# Designing a minibinder for a Rhodocyclales acyl-CoA thioesterase

The target is an acyl-CoA thioesterase from Rhodocyclales.

Target sequence: MTLLPAVPVEIRELVLPMLANHHGTLFAGQGLQLMAKVAFMAARSLANCEVVMAGASAIDFLSPIPIGHVLTLRGQVVRVGRSSMTVQVTGLSEKAGSPATEVLGGTFEMVAIDADGRPCPIALP

Starting binder sequence: NESAAVAALDALAKMAEELKDDPLFSSAFGLSLDLDITYPSSSYIQITLRIYDLNDDDDDDDDPDGTIVFLFNPDTGEVEPIKRRR

All structures and binding outcomes here are computed predictions, not measurements.

## The binder's first helix and first strand

A colleague expects that mutating binder Leu9 to Met and Leu31 to Met gives poorer binding than the reference, the best design so far. Is that so?

Prediction: No, binding is comparable, and the starting design remains the reference. In the helix, Met9 keeps target Ala36 and trades Phe40 for Lys37. In the strand, Met31 keeps both packing and backbone hydrogen bonding with target Phe61. Methionine seems a fair hydrophobic substitute.

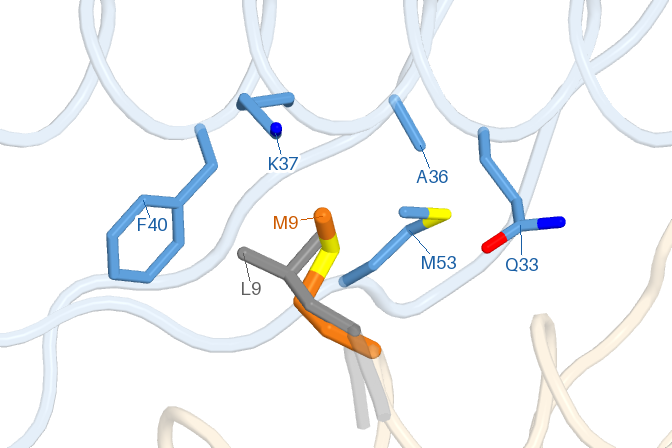
Leu9 to Met near target Ala36, Lys37 and Phe40, with the old side chain gray, the new one orange and target residues blue. In every panel, a dashed line is a polar contact in that particular model; the discussion ignores those that don't recur across predictions.

Would you call binder Val6 to Ile a gain or a loss?

Prediction: Seemingly a wash, so Val6 stays. Valine has no steady contact here, while the longer isoleucine reaches target Phe40. An added contact need not improve a design.

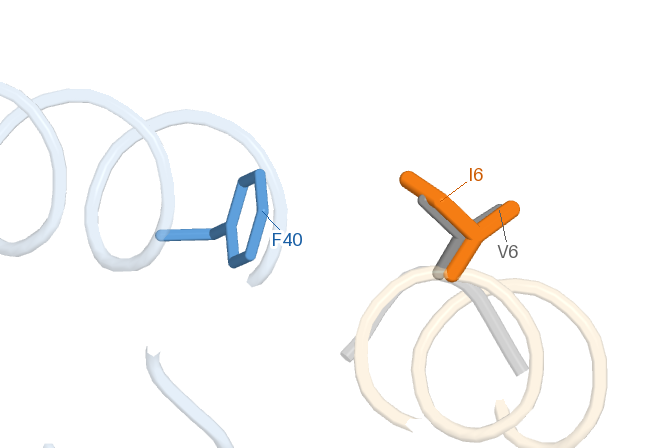
Val6 to Ile beside target Phe40.

What follows for target engagement if binder Leu35 becomes Asn?

Prediction: Probably far weaker engagement, and the mutation is dropped. Leu35 pairs its backbone with target Ala56 and packs against Ala56 and Ile59. The variant cannot be placed reliably, plausibly because a polar amide is costly to bury in this hydrophobic patch.

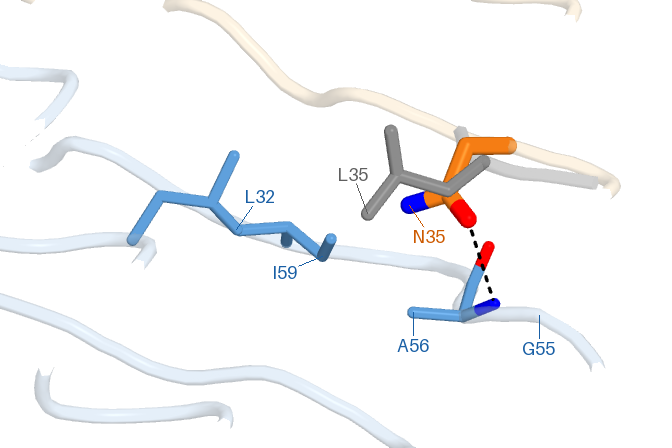
Leu35 to Asn near target Leu32, Ala56 and Ile59.

Is binder Ser3 to Asp an improvement or a regression?

Prediction: Neither; it performs on par, and Ser3 stays. Serine only grazes target Glu50, and aspartate brings a second negative charge close to it. Solvent may soften the repulsion at this end of the helix.

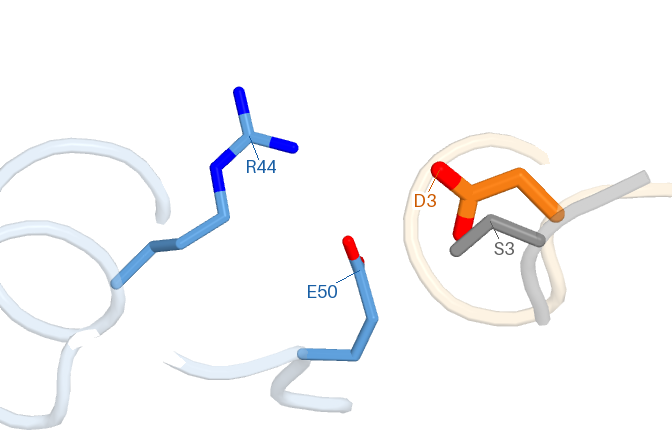
Ser3 to Asp near target Arg44 and Glu50.

Suppose binder Ala13 becomes Pro and Leu54 becomes Ala. What happens to binding?

Prediction: It probably weakens, so neither mutation is kept. Pro13 adds target Gly29 to alanine's contact with Gln33, while loop position 54 loses a faint touch on target Phe61. Despite some gains nearby, binder Ala16 and Lys20 lose their packing, and binder Gly30 loses its backbone bond to Phe61. Proline may distort the helix, but this trial cannot separate the two mutations.

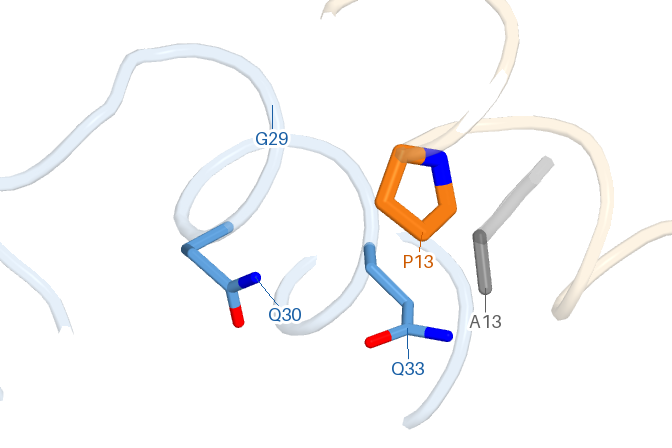
Ala13 to Pro near target Gly29, Gln30 and Gln33.

My colleague thinks that binder Ser27 to Leu with Ile37 to Lys would bind more poorly than the reference. Do you agree?

Prediction: Yes, much more poorly, and both are discarded. Loop residue Ser27 only brushes target Asn21 and Thr25, whereas strand residue Ile37 packs against target Met53 and Ala54 and pairs with the Ala54 backbone. No dependable binding arrangement emerges for the variant. A charge in that hydrophobic site is the likelier cause, though Leu27 may contribute.

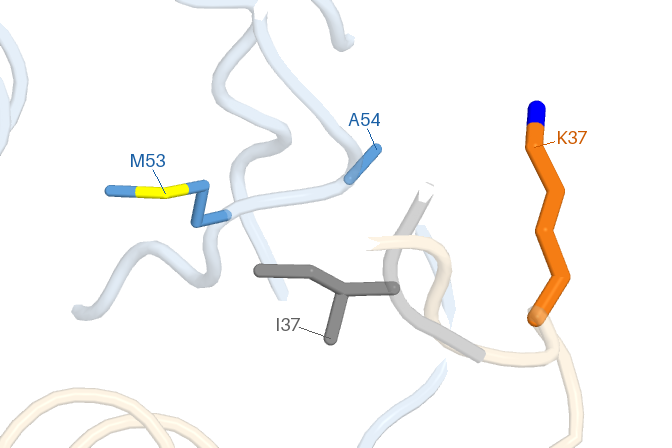
Ile37 to Lys near target Met53 and Ala54, with the variant laid onto the earlier design's pose.

## The loop leading into the first strand

In your view, does binder Ala28 to Gly help or hurt binding?

Prediction: Seemingly neither, so alanine stays. Its packing against the target's own Ala28 gives way to light touches on target Leu26, Ala28, Phe61 and Ser63. Binder Ser27 gains a hydrogen bond to target Asn21, while binder Ala13 loses Gln33. The methyl group appears dispensable.

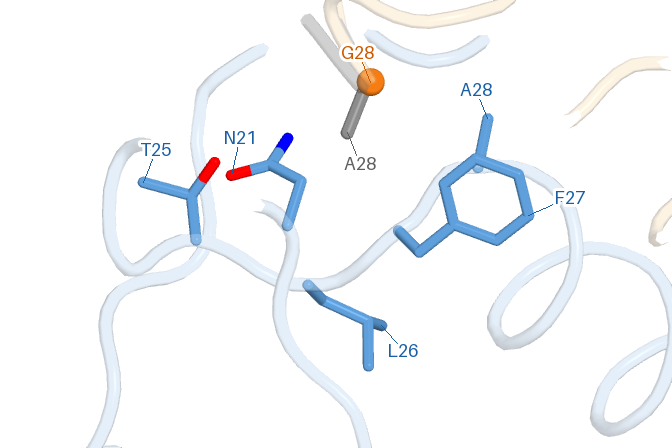
Binder Ala28 to Gly near target Asn21, Leu26 and Ala28.

What consequence do you predict for binder Phe29 to Tyr together with Leu31 to Lys?

Prediction: Probably no change in engagement, and the reference stands. Tyr29 adds target Leu62 to the existing contacts with Ser63 and Pro64. Lys31 stops packing against target Phe61 but retains the backbone bond, suggesting that the main chain matters most there.

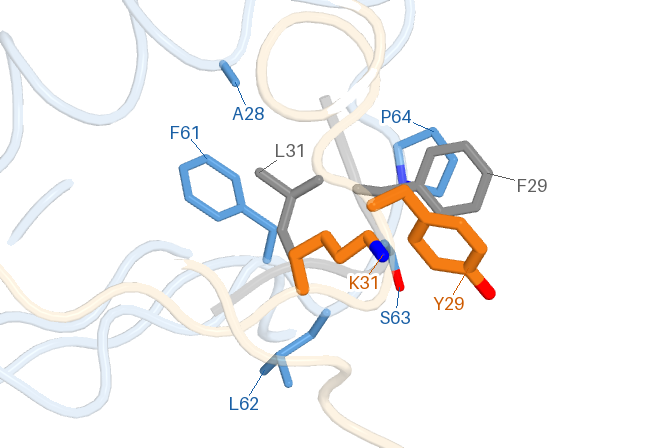
Phe29 to Tyr and Leu31 to Lys near target Phe61, Leu62, Ser63 and Pro64.

Does binder Ala28 to Leu improve on the reference or fall behind it?

Prediction: It falls behind and is set aside. Although larger, leucine only skims target Ala28 and Phe61, losing alanine's packing. Since glycine is tolerated, this position probably has little room for bulk.

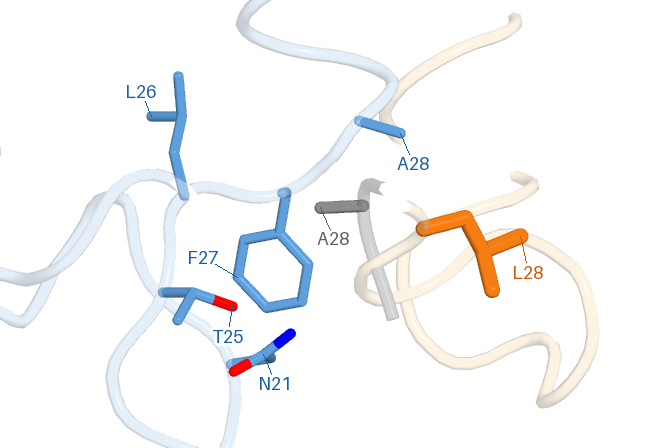
Binder Ala28 to Leu near target Leu26, Phe27 and Ala28.

## The two strands and the loop

Suppose binder Leu49 is mutated to Phe. How does binding respond?

Prediction: It likely improves, and this variant becomes the reference. Leu49, in the second strand, has no lasting target contact, but the aromatic ring reaches target Leu32, plausibly filling a hydrophobic gap. Elsewhere, binder Phe25 gains a backbone bond to target Ala28, the helix contacts shift, and binder Leu31 stops packing against Phe61.

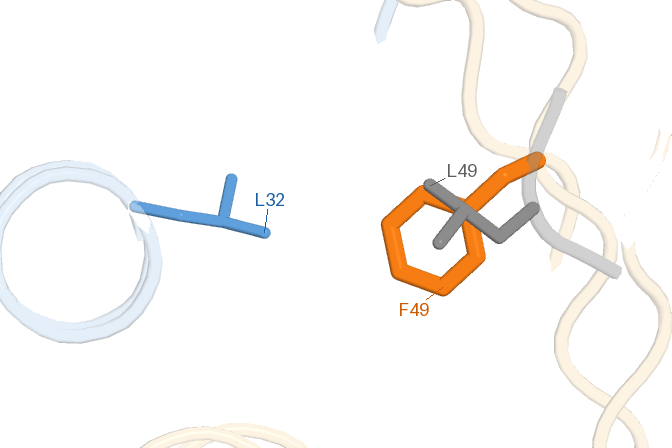
Leu49 to Phe beside target Leu32.

Is it true, as my colleague expects, that binder Ser26 to Gly would bind more strongly than the reference?

Prediction: No, far more weakly, so Ser26 stays. Serine makes backbone hydrogen bonds with target Asn21 and Ala28. Glycine loses both and merely grazes target Phe27, perhaps because its flexibility lets the loop slip out of shape.

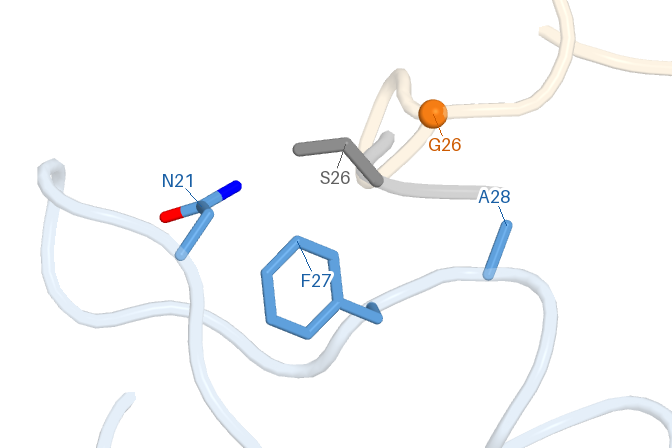
Ser26 to Gly near target Asn21, Phe27 and Ala28.

Would you count binder Phe29 to Val plus Leu35 to Met as a gain or a loss?

Prediction: Seemingly a gain, and both join Phe49 in the new reference. Val29 keeps target Ser63 and Pro64 but gives up Leu62, which Phe29 touches in the preceding reference. Met35 remains hydrophobic and keeps its backbone bond to target Ala56, yet loses the packing on Ala56 and Ile59. Binder Leu12 gains target Leu32, but the contacts do not clearly explain the improvement, and neither mutation can take sole credit.

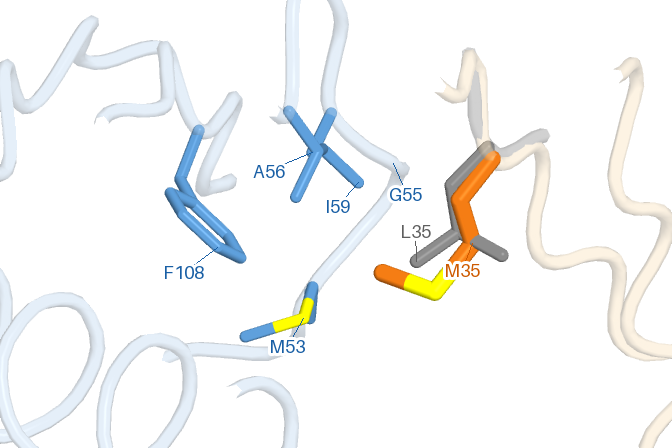
Leu35 to Met near target Met53, Ala56, Ile59 and Phe108.

## The helix face and the loop backbone

How would binder Leu9 to Ile affect engagement?

Prediction: Probably very little, and Leu9 stays. Isoleucine keeps target Ala36, Lys37 and Phe40 and adds Met53, while binder Glu17 gains a hydrogen bond to target Gln30. This surface seems to accept several hydrophobic shapes.

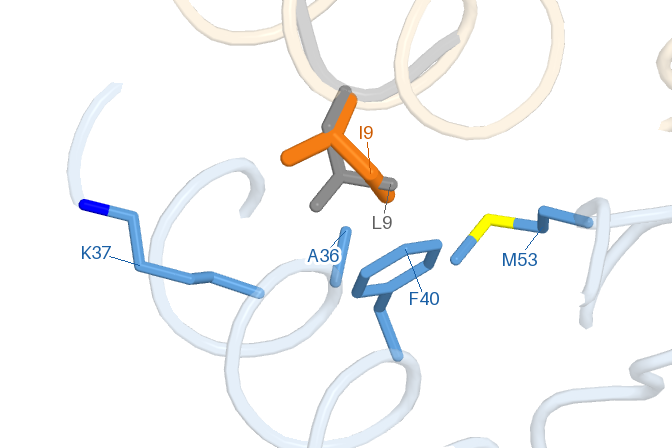
Leu9 to Ile near target Ala36, Lys37, Phe40 and Met53.

Is binder Ala4 to Arg combined with Leu9 to Ile a step forward or back?

Prediction: Neither; it matches the reference and is not adopted. Ile9 again adds target Met53. Ala4 just brushes target Val52, and arginine extends that only to glancing contacts with Asp116 and Gly117, with no steady salt bridge.

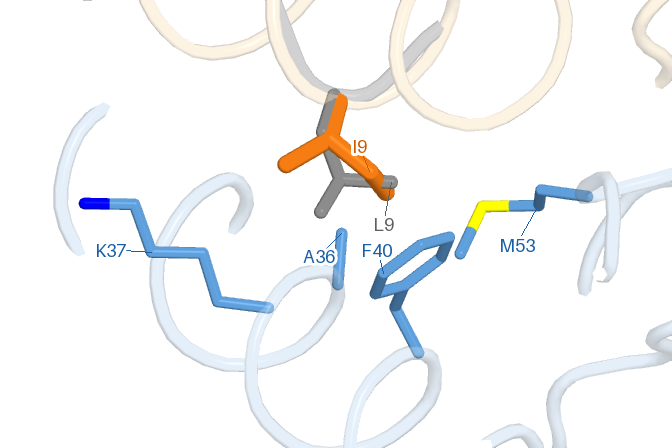
Leu9 to Ile in this double variant, near target Ala36, Lys37, Phe40 and Met53.

Suppose binder Ser26 becomes Ala. What happens to binding?

Prediction: Probably little change, and serine is retained. Alanine preserves both backbone bonds, to target Asn21 and Ala28, so the hydroxyl appears unnecessary. Compared with glycine, even a methyl group may restrain the loop enough.

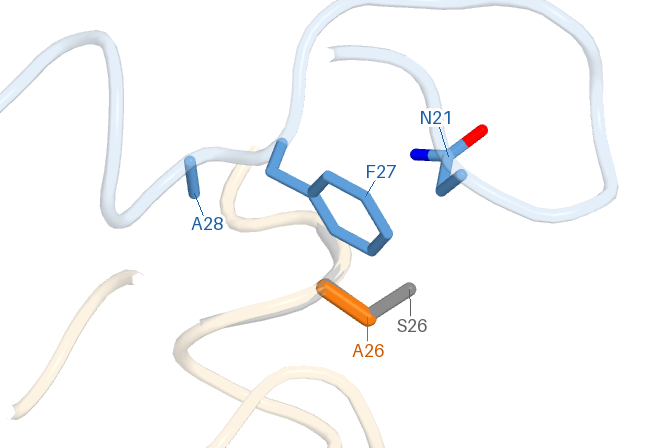
Ser26 to Ala near target Asn21, Phe27 and Ala28.

My colleague expects binder Val29 to Pro to bind more poorly than the reference. What is your opinion?

Prediction: Your colleague is right, by a wide margin, and Val29 stays. Proline still packs against target Ser63 and Pro64, so the local contacts do not explain the loss. Some packing appears elsewhere, but binder Val6 loses target Phe40, and binder Leu12 loses Leu32 and Gln33. Proline's ring may force a loop shape that shifts the helix.

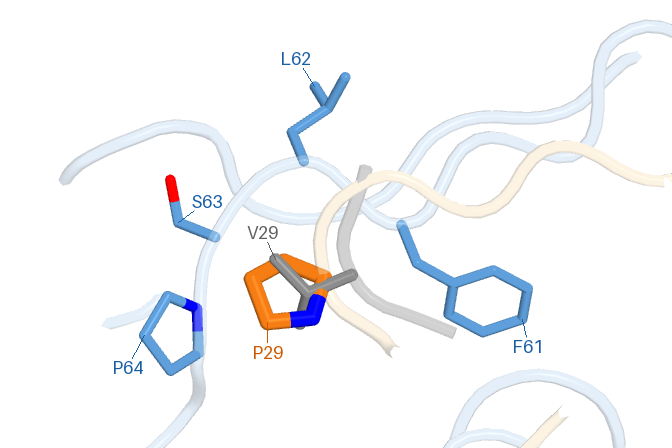
Val29 to Pro near target Phe61, Ser63 and Pro64.

## What the target wants

The best design carries Phe29 to Val, Leu35 to Met and Leu49 to Phe. It is predicted to bind better than the start, with a confidently modelled interface.

Final binder sequence: NESAAVAALDALAKMAEELKDDPLFSSAVGLSLDMDITYPSSSYIQITFRIYDLNDDDDDDDDPDGTIVFLFNPDTGEVEPIKRRR

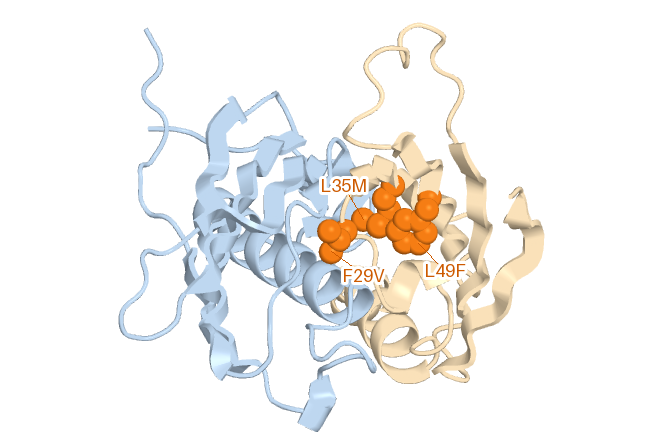
The whole final complex, with the target pale blue, the binder pale orange and the side chains that differ from the start as orange spheres.

The predictions favor a binder strand, residues 30 to 37, that pairs its backbone with the target between Ala54 and Phe61. Along it, Leu33, Met35 and Ile37 supply hydrophobic side chains and Ser32 hydrogen-bonds to target Asp60, while position 31 seems permissive. From the second strand, an aromatic residue at 49 reaches target Leu32.

In the binder's helix, they favor hydrophobic residues at 6, 9 and 12, facing the target from Leu32 to Phe40, with little gained from the substitutions tried. In the loop, they favor serine or alanine at 26, a small residue at 28, and valine at 29, tested only alongside Met35.

They argue against asparagine at binder position 35, glycine at 26, leucine at 28 and proline at 29. Lysine at 37 and proline at 13 are also suspect, though each is tested only with a second mutation.